# A nanobody against a LIM zinc-binding domain-containing protein

The target is a LIM zinc-binding domain-containing protein from Nitrospirota.

Target sequence: MKSCYFCQETEELEDWVHPETGLRLFFCGDCFRTIVGVCAECGNILSRLDPIGVNEEGKRICYKCSAAHDMAEDDI

Starting nanobody, numbered sequentially along the chain: EVQLVESGGGLVQAGESLRLSCAASGSISGFRLMGWYRQPPGKQREGVAAINKYGFRLYAESVKGRFAISKANAKNTVYLQMNSLRPEDTAVYYCKVLLKGSSYWGQGTQVTVSS

This is the structural model for those sequences.
Amino acid sequence: MKSCYFCQETEELEDWVHPETGLRLFFCGDCFRTIVGVCAECGNILSRLDPIGVNEEGKRICYKCSAAHDMAEDDI
Amino acid sequence: EVQLVESGGGLVQAGESLRLSCAASGSISGFRLMGWYRQPPGKQREGVAAINKYGFRLYAESVKGRFAISKANAKNTVYLQMNSLRPEDTAVYYCKVLLKGSSYWGQGTQVTVSS
């Protein structure tokens, strides 16, 4: 049975193709409207309801990738 | 350039399991996304499963609950555990990795599931 990737709702699902992997996922209408893209560094799905960072190229990244930059040592 | 070698394919009967391996020529810890794709006979290649560098996993609905993707960074290898196999899972299975700005495919391994 198809279910919303974020909240497990089973009715009135929108399909969404992950732009980098090509995998087809399903979202309820409410969750579908929160999608703003995928993380430029790891490909995780970005929701406007979660913290979103920006990398050095100005592209959106997920919270986990943003935290990894903060924890990175003096690699440069 | 990254080279990928798939293994573990074969002929099995419906309901059985197989584990596919994809060995990379370099470290996989920096790969953004790693995934398995399949091309059934006479059909277009389709996505099966993907895992990102943090271990987040995506599955096609047709395999969810039956297949499990994983990786072992120390072995530079990505795995696909395929349980409860069905004849419609018959396909050539390909490993794909995505780095920043580029992607690489393996040459594929045949999986055939007889009824």

Structures and binding changes alike come from a computed assessment of each variant's interface, not from measurement.

## The CDR loops and target E20, C42 and E57

Round 1 tries L33H/L98Y, which scores below the starting design. Originally, the binder's L33 in CDR1 rests against target E20, T21 and G43, and its L98 in CDR3 also meets E20. The variant cannot be placed reliably, so its contacts are unknown. Either larger, more polar ring may fit poorly here.

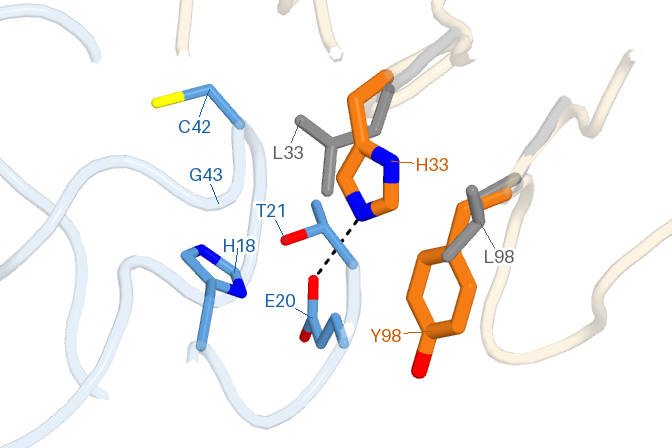
L33H/L98Y near target E20, T21 and G43, with old side chains in gray, new ones in orange and target residues in blue. Each close-up shows one of several predicted models, with close polar atoms joined by dashes; the text follows the consensus of the predictions, so the two can differ.

In round 2, the CDR2 mutations Y54P/R57Y give a predicted loss. The binder's Y54 lies against target C42, K64 and C65, while its R57 only grazes target Y5. No dependable complex emerges. Proline removes the broad ring and constrains the backbone, which may be the larger disturbance.

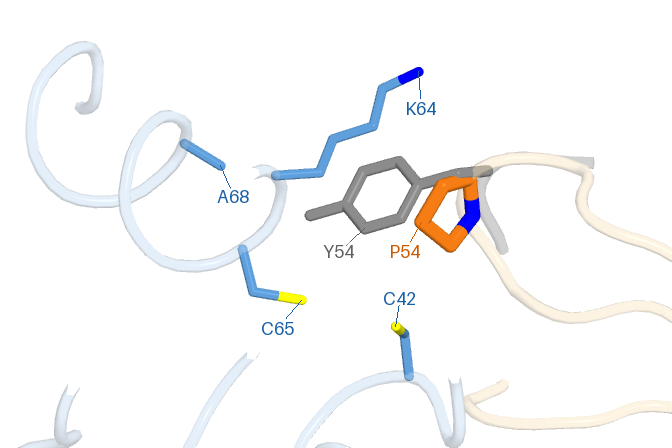
Y54P, laid onto the earlier design's pose, beside target C42, K64 and C65.

Predicted binding is also weaker with N52T/Y54V in round 3, and the binding geometry is uncertain. The binder's N52 in CDR2 normally touches target C42 and hydrogen-bonds to its backbone. Threonine may be too short to make that bond, and valine offers less surface than tyrosine.

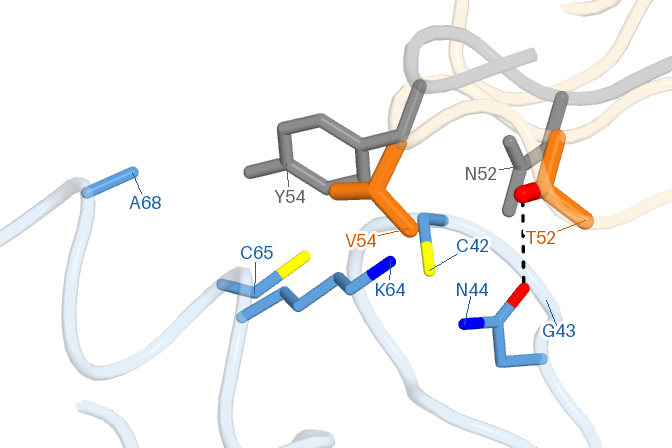
N52T/Y54V with target C42, N44, K64 and C65.

Round 4, R32H/K100H, is expected to hurt. The binder's R32 in CDR1 forms a salt bridge with target E20, hydrogen-bonds to the backbone of A40 and leans on E41. In CDR3, its K100 pairs with target E57. Histidine is shorter and mostly uncharged, so both bridges are probably compromised, though the model finds no clear arrangement.

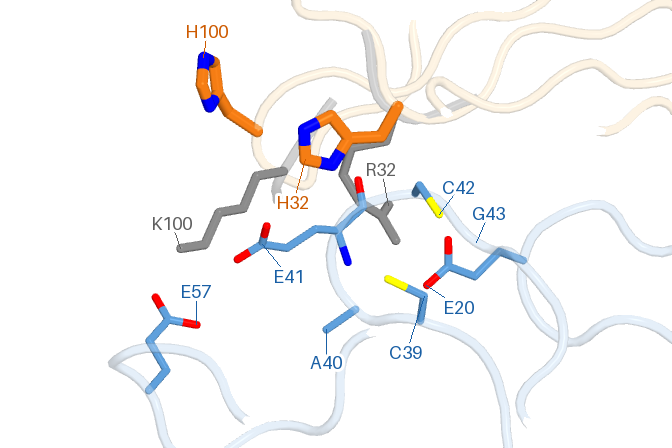
R32H/K100H, laid onto the earlier design's pose, near target E20, A40, E41 and E57.

N52Q/K100S, in round 5, scores below the start and has no trustworthy placement. Glutamine keeps the amide but extends it by one carbon, perhaps overshooting the backbone of target C42. Serine cannot replace lysine's charge opposite target E57.

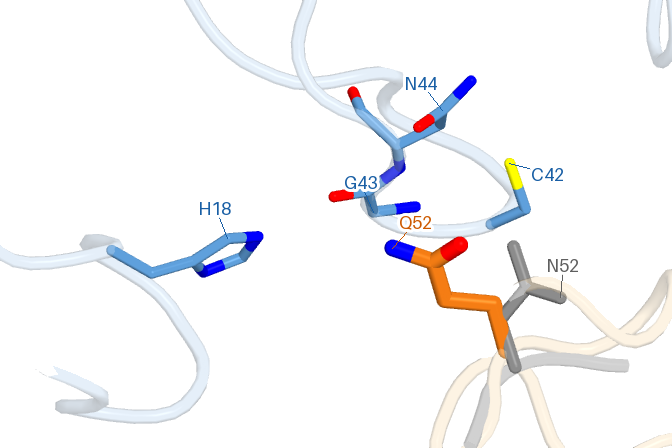
N52Q beside target C42, G43 and N44.

Round 6 brings L33E/K96E and a predicted loss, with the complex left unresolved. The binder's K96 in CDR3 has no consistent target contact, but position 33 sits beside target E20. Adding negative charge near this acidic surface plausibly causes repulsion.

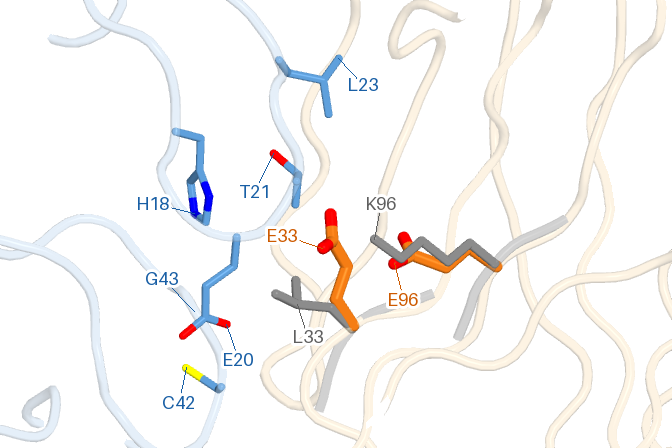
L33E/K96E, laid onto the earlier design's pose, with target E20, T21 and G43.

## CDR2 and its neighbors around target Y5 and C42

With Y54E/L58V in round 7, predicted binding weakens. The binder's L58 in CDR2 nestles among target Y5, H18, L23 and L25, a largely hydrophobic patch. Valine may underfill it, while glutamate at 54 gives up the ring covering target C42 and C65. There is no reliable structure to check either idea against.

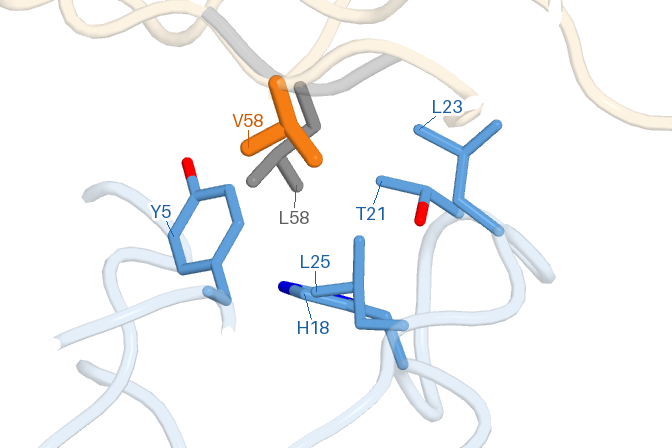
L58V among target Y5, H18, L23 and L25.

Round 8's R32Y/F56Y scores below the start, and its orientation on the target is unclear. The binder's F56 in CDR2, which touches target N44 and K64, gains only a hydroxyl. Losing the positive charge opposite target E20 seems the likelier cost.

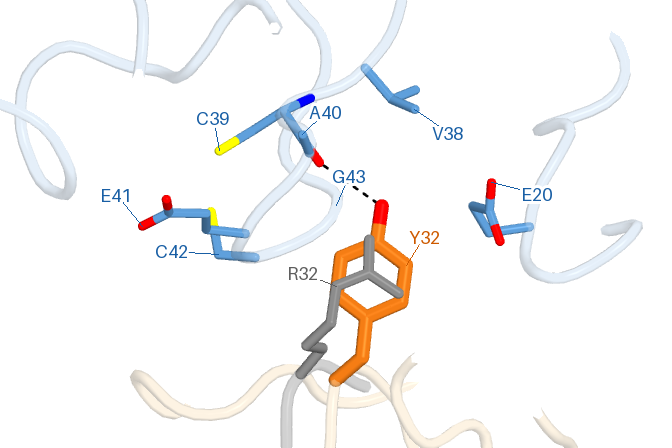
R32Y near target E20, A40 and E41.

L33P/Y54L is expected to hurt in round 9. Proline could distort the backbone near target T21, and leucine lacks the flat face that tyrosine presents to target C42, K64 and C65. The model cannot settle on a complex, so both explanations are tentative.

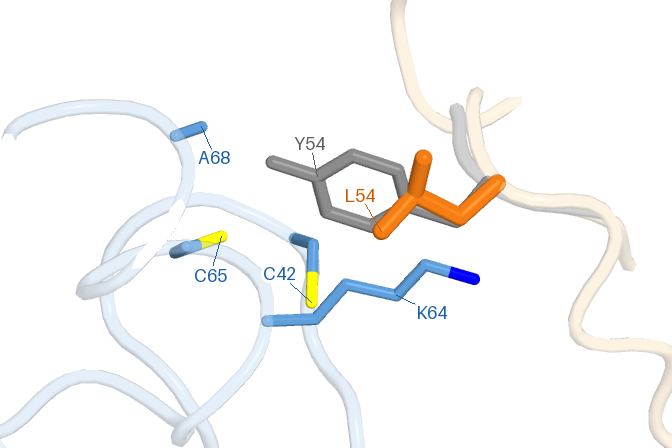
Y54L, laid onto the earlier design's pose, against target C42, K64 and C65.

In round 10, N52D/K100L gives a predicted loss and no credible docking. Aspartate resembles asparagine in shape but cannot normally donate a hydrogen bond, which may matter at the backbone of target C42. Leucine cannot form a salt bridge with target E57.

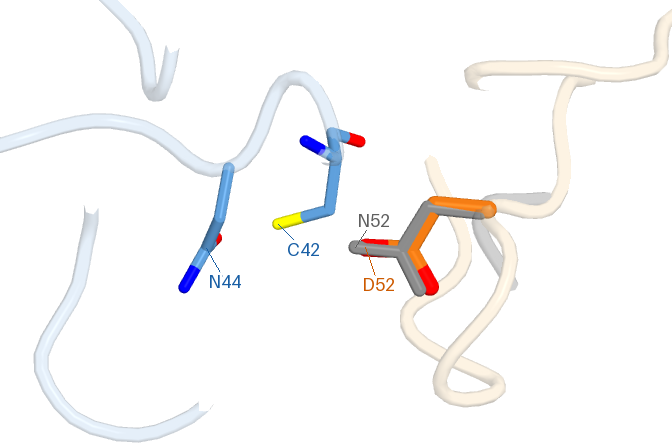
N52D, laid onto the earlier design's pose, beside target C42 and N44.

Round 11 introduces L58F/L98W, a large predicted gain that becomes the current lead. The binder's F58 keeps target Y5, H18 and L25 and trades L23 for I45, suggesting that a larger nonpolar ring fills this patch better. Its W98 touches target T21, where the leucine met E20, and framework residue Y37 stops packing against T21. Both mutations carry forward, and neither can be credited alone.

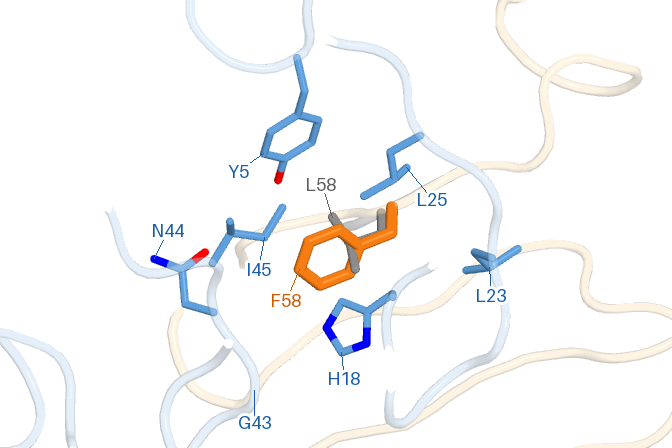
L58F with target Y5, H18, L23, L25 and I45.

R32L/K53I, in round 12, scores far below the current lead. Leucine can supply neither the salt bridge to target E20 nor the side-chain hydrogen bond to A40. Branched isoleucine may also fit poorly where the binder's flexible K53, in CDR2, touches target C42. The variant's own contacts cannot be read with confidence.

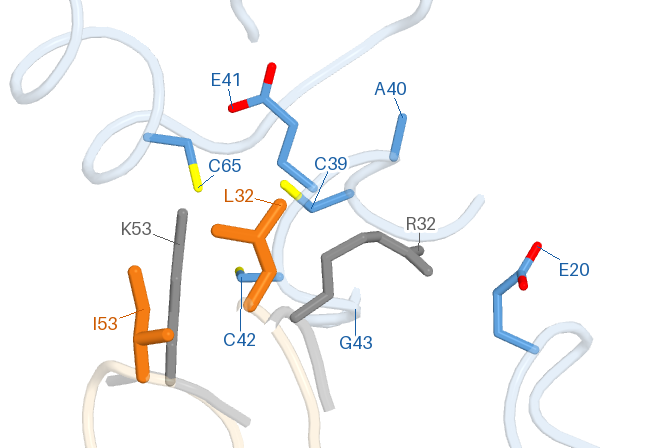
R32L/K53I near target E20, A40, E41 and C42.

Predicted binding is much weaker for N52Y/F58H in round 13, with no well-defined complex. Tyrosine may crowd the spot where asparagine bonds to target C42, and histidine puts a polar ring into the patch around target L25 and I45.

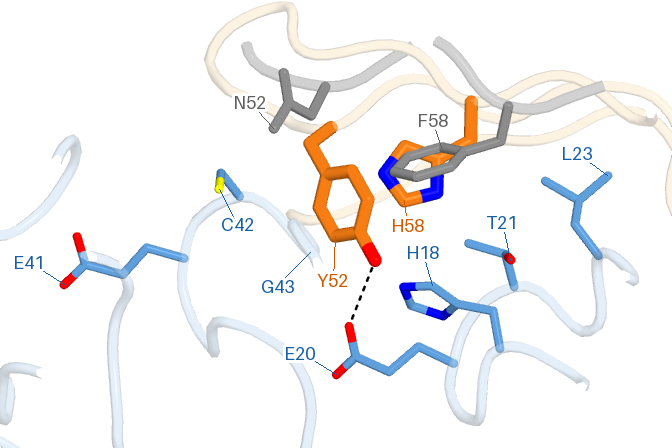
N52Y/F58H with target H18, L23, C42 and G43.

Round 14, Y54F/F58H, scores below the current lead. The binder's F54 still touches target C42, K64 and C65. Its H58 reverts to the original leucine's partners, regaining target L23 and losing I45, and its Y37 again packs against target T21. The lost I45 contact may explain the drop, although the missing hydroxyl at 54 could contribute. Since H58 can sit in a defined complex, N52Y becomes the stronger suspect in round 13.

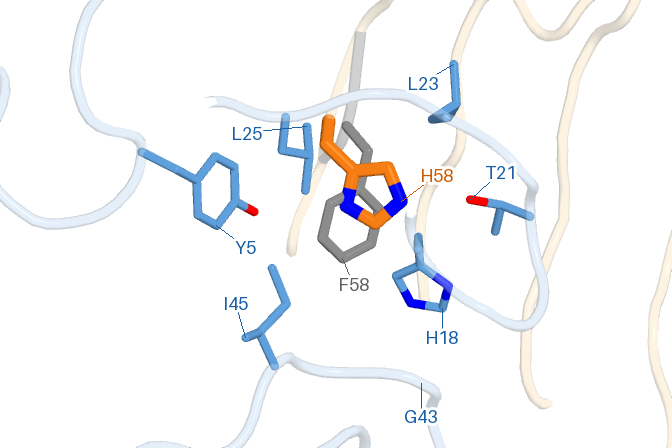
F58H among target Y5, H18, L23, L25 and I45.

L33V/R57K produces a large predicted loss in round 15 and leaves the binder's position in doubt. Valine may not reach target T21 as leucine does. In the current lead, the binder's R57 hydrogen-bonds to target Y5 through its backbone, which lysine could also do. The contacts do not readily explain so large an effect from such conservative mutations.

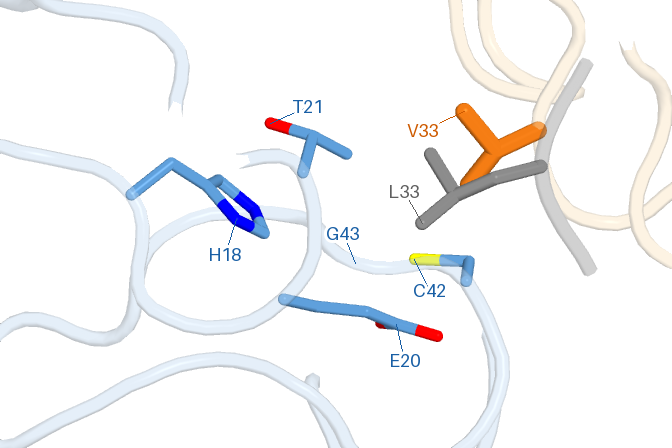
L33V beside target E20, T21 and G43.

In round 16, R32H/F58Y is expected to hurt badly, and no convincing complex forms. As in round 4, histidine probably gives up the salt bridge to target E20. Tyrosine's hydroxyl may be unwelcome near target L25 and I45, but its effect cannot be separated from that of R32H.

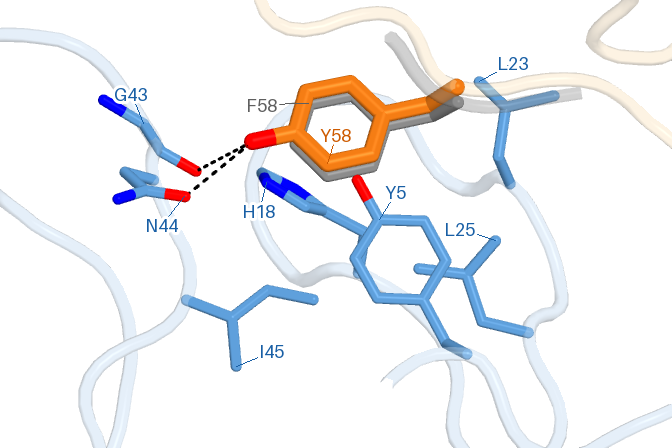
F58Y with target Y5, H18, L25 and I45.

## The CDR2 tip and target N44

Round 17 tests I28T/F56S, which scores above the current lead and replaces it. Binder position 28, in CDR1, makes no lasting target contact with either residue. Where the binder's F56 simply rested on target N44, S56 hydrogen-bonds to it, and the binder's N52 gains a bond to N44 too. A small polar side chain seems to suit this amide, apparently outweighing the lost contact between binder L33 and target G43. An indirect contribution from I28T remains possible.

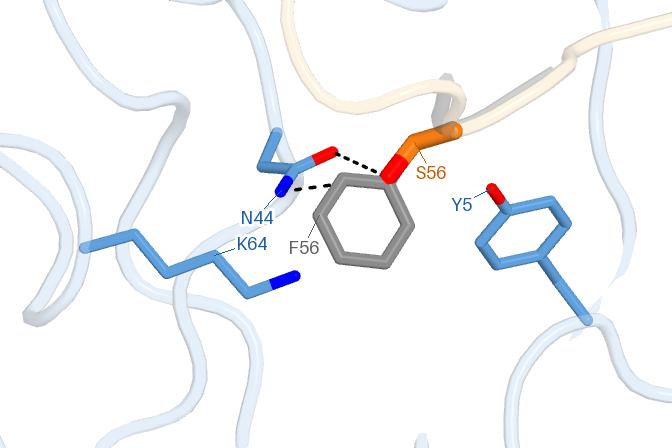
F56S near target Y5, N44 and K64.

Y54H/R57T brings a predicted gain in round 18, and both mutations join the current lead. The binder's H54 preserves the contacts with target C42, K64 and C65, and its T57 preserves the backbone hydrogen bond to target Y5. Its A50 no longer touches target T21. These contacts do not explain the gain, though they suggest that a smaller ring suffices at 54.

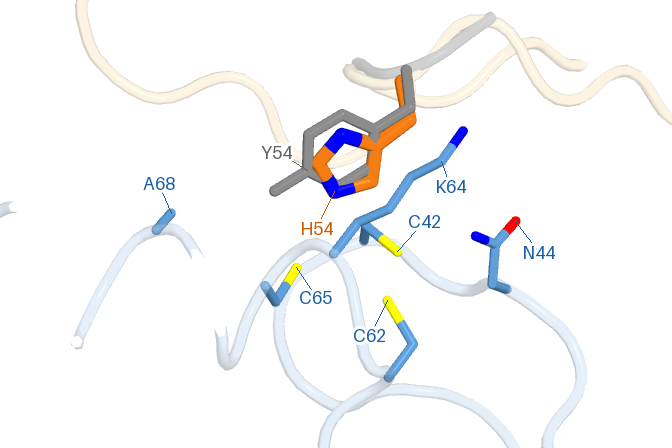
Y54H against target C42, K64 and C65.

With S56R/T57R in round 19, predicted binding is weaker. The binder's R56 lies against target Y5 instead of bonding to N44, and its N52 loses its bond to N44 as well. Restored R57 keeps the backbone bond to target Y5. Losing the bonds to N44 is the likely cost, although the mutations are not tested separately.

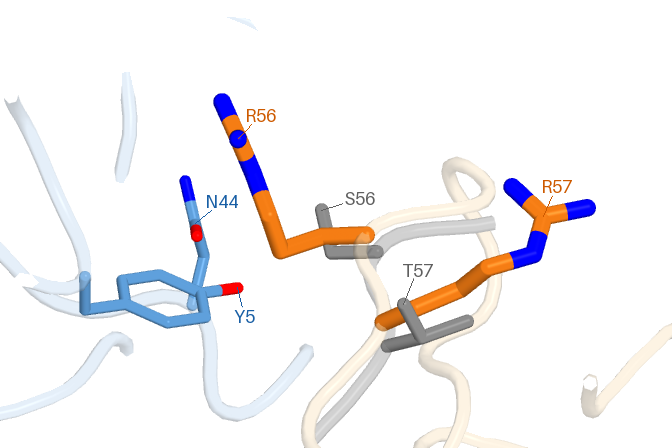
S56R/T57R beside target Y5 and N44.

## The whole interface

The best design comes from round 18 and carries I28T/Y54H/F56S/R57T/L58F/L98W. It scores far above the start, and its interface is predicted with confidence.

Final sequence: EVQLVESGGGLVQAGESLRLSCAASGSTSGFRLMGWYRQPPGKQREGVAAINKHGSTFYAESVKGRFAISKANAKNTVYLQMNSLRPEDTAVYYCKVWLKGSSYWGQGTQVTVSS

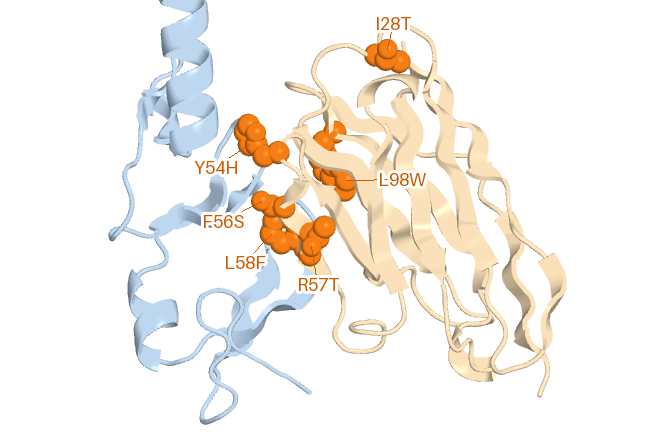
The final complex, with the target in pale blue, the binder in pale orange and side chains that differ from the start as orange spheres.

Because the mutations come in pairs, preferences at single positions are inferences. The predictions favor a nonpolar ring at binder position 58, against target Y5, H18, L25 and I45, together with tryptophan at 98 and the original leucine at 33, both on target T21. They favor small polar side chains around target N44: serine at 56 and asparagine at 52, which also bonds to the backbone of target C42. A ring at 54 covers target C42, K64 and C65, with histidine in the best design, and threonine at 57 retains the backbone bond to target Y5.

The binder's R32 and K100 supply long, positive side chains for target E20 and E57. Its framework also contributes: Y37 bonds to the backbone of target T21, E61 touches target K2 and F26, and the binder's own K64 bonds to target S3.

The predictions argue against removing those positive charges, replacing binder L33 or N52, dropping the ring at 54, putting a small or polar residue at 58, or placing a bulky one at 56.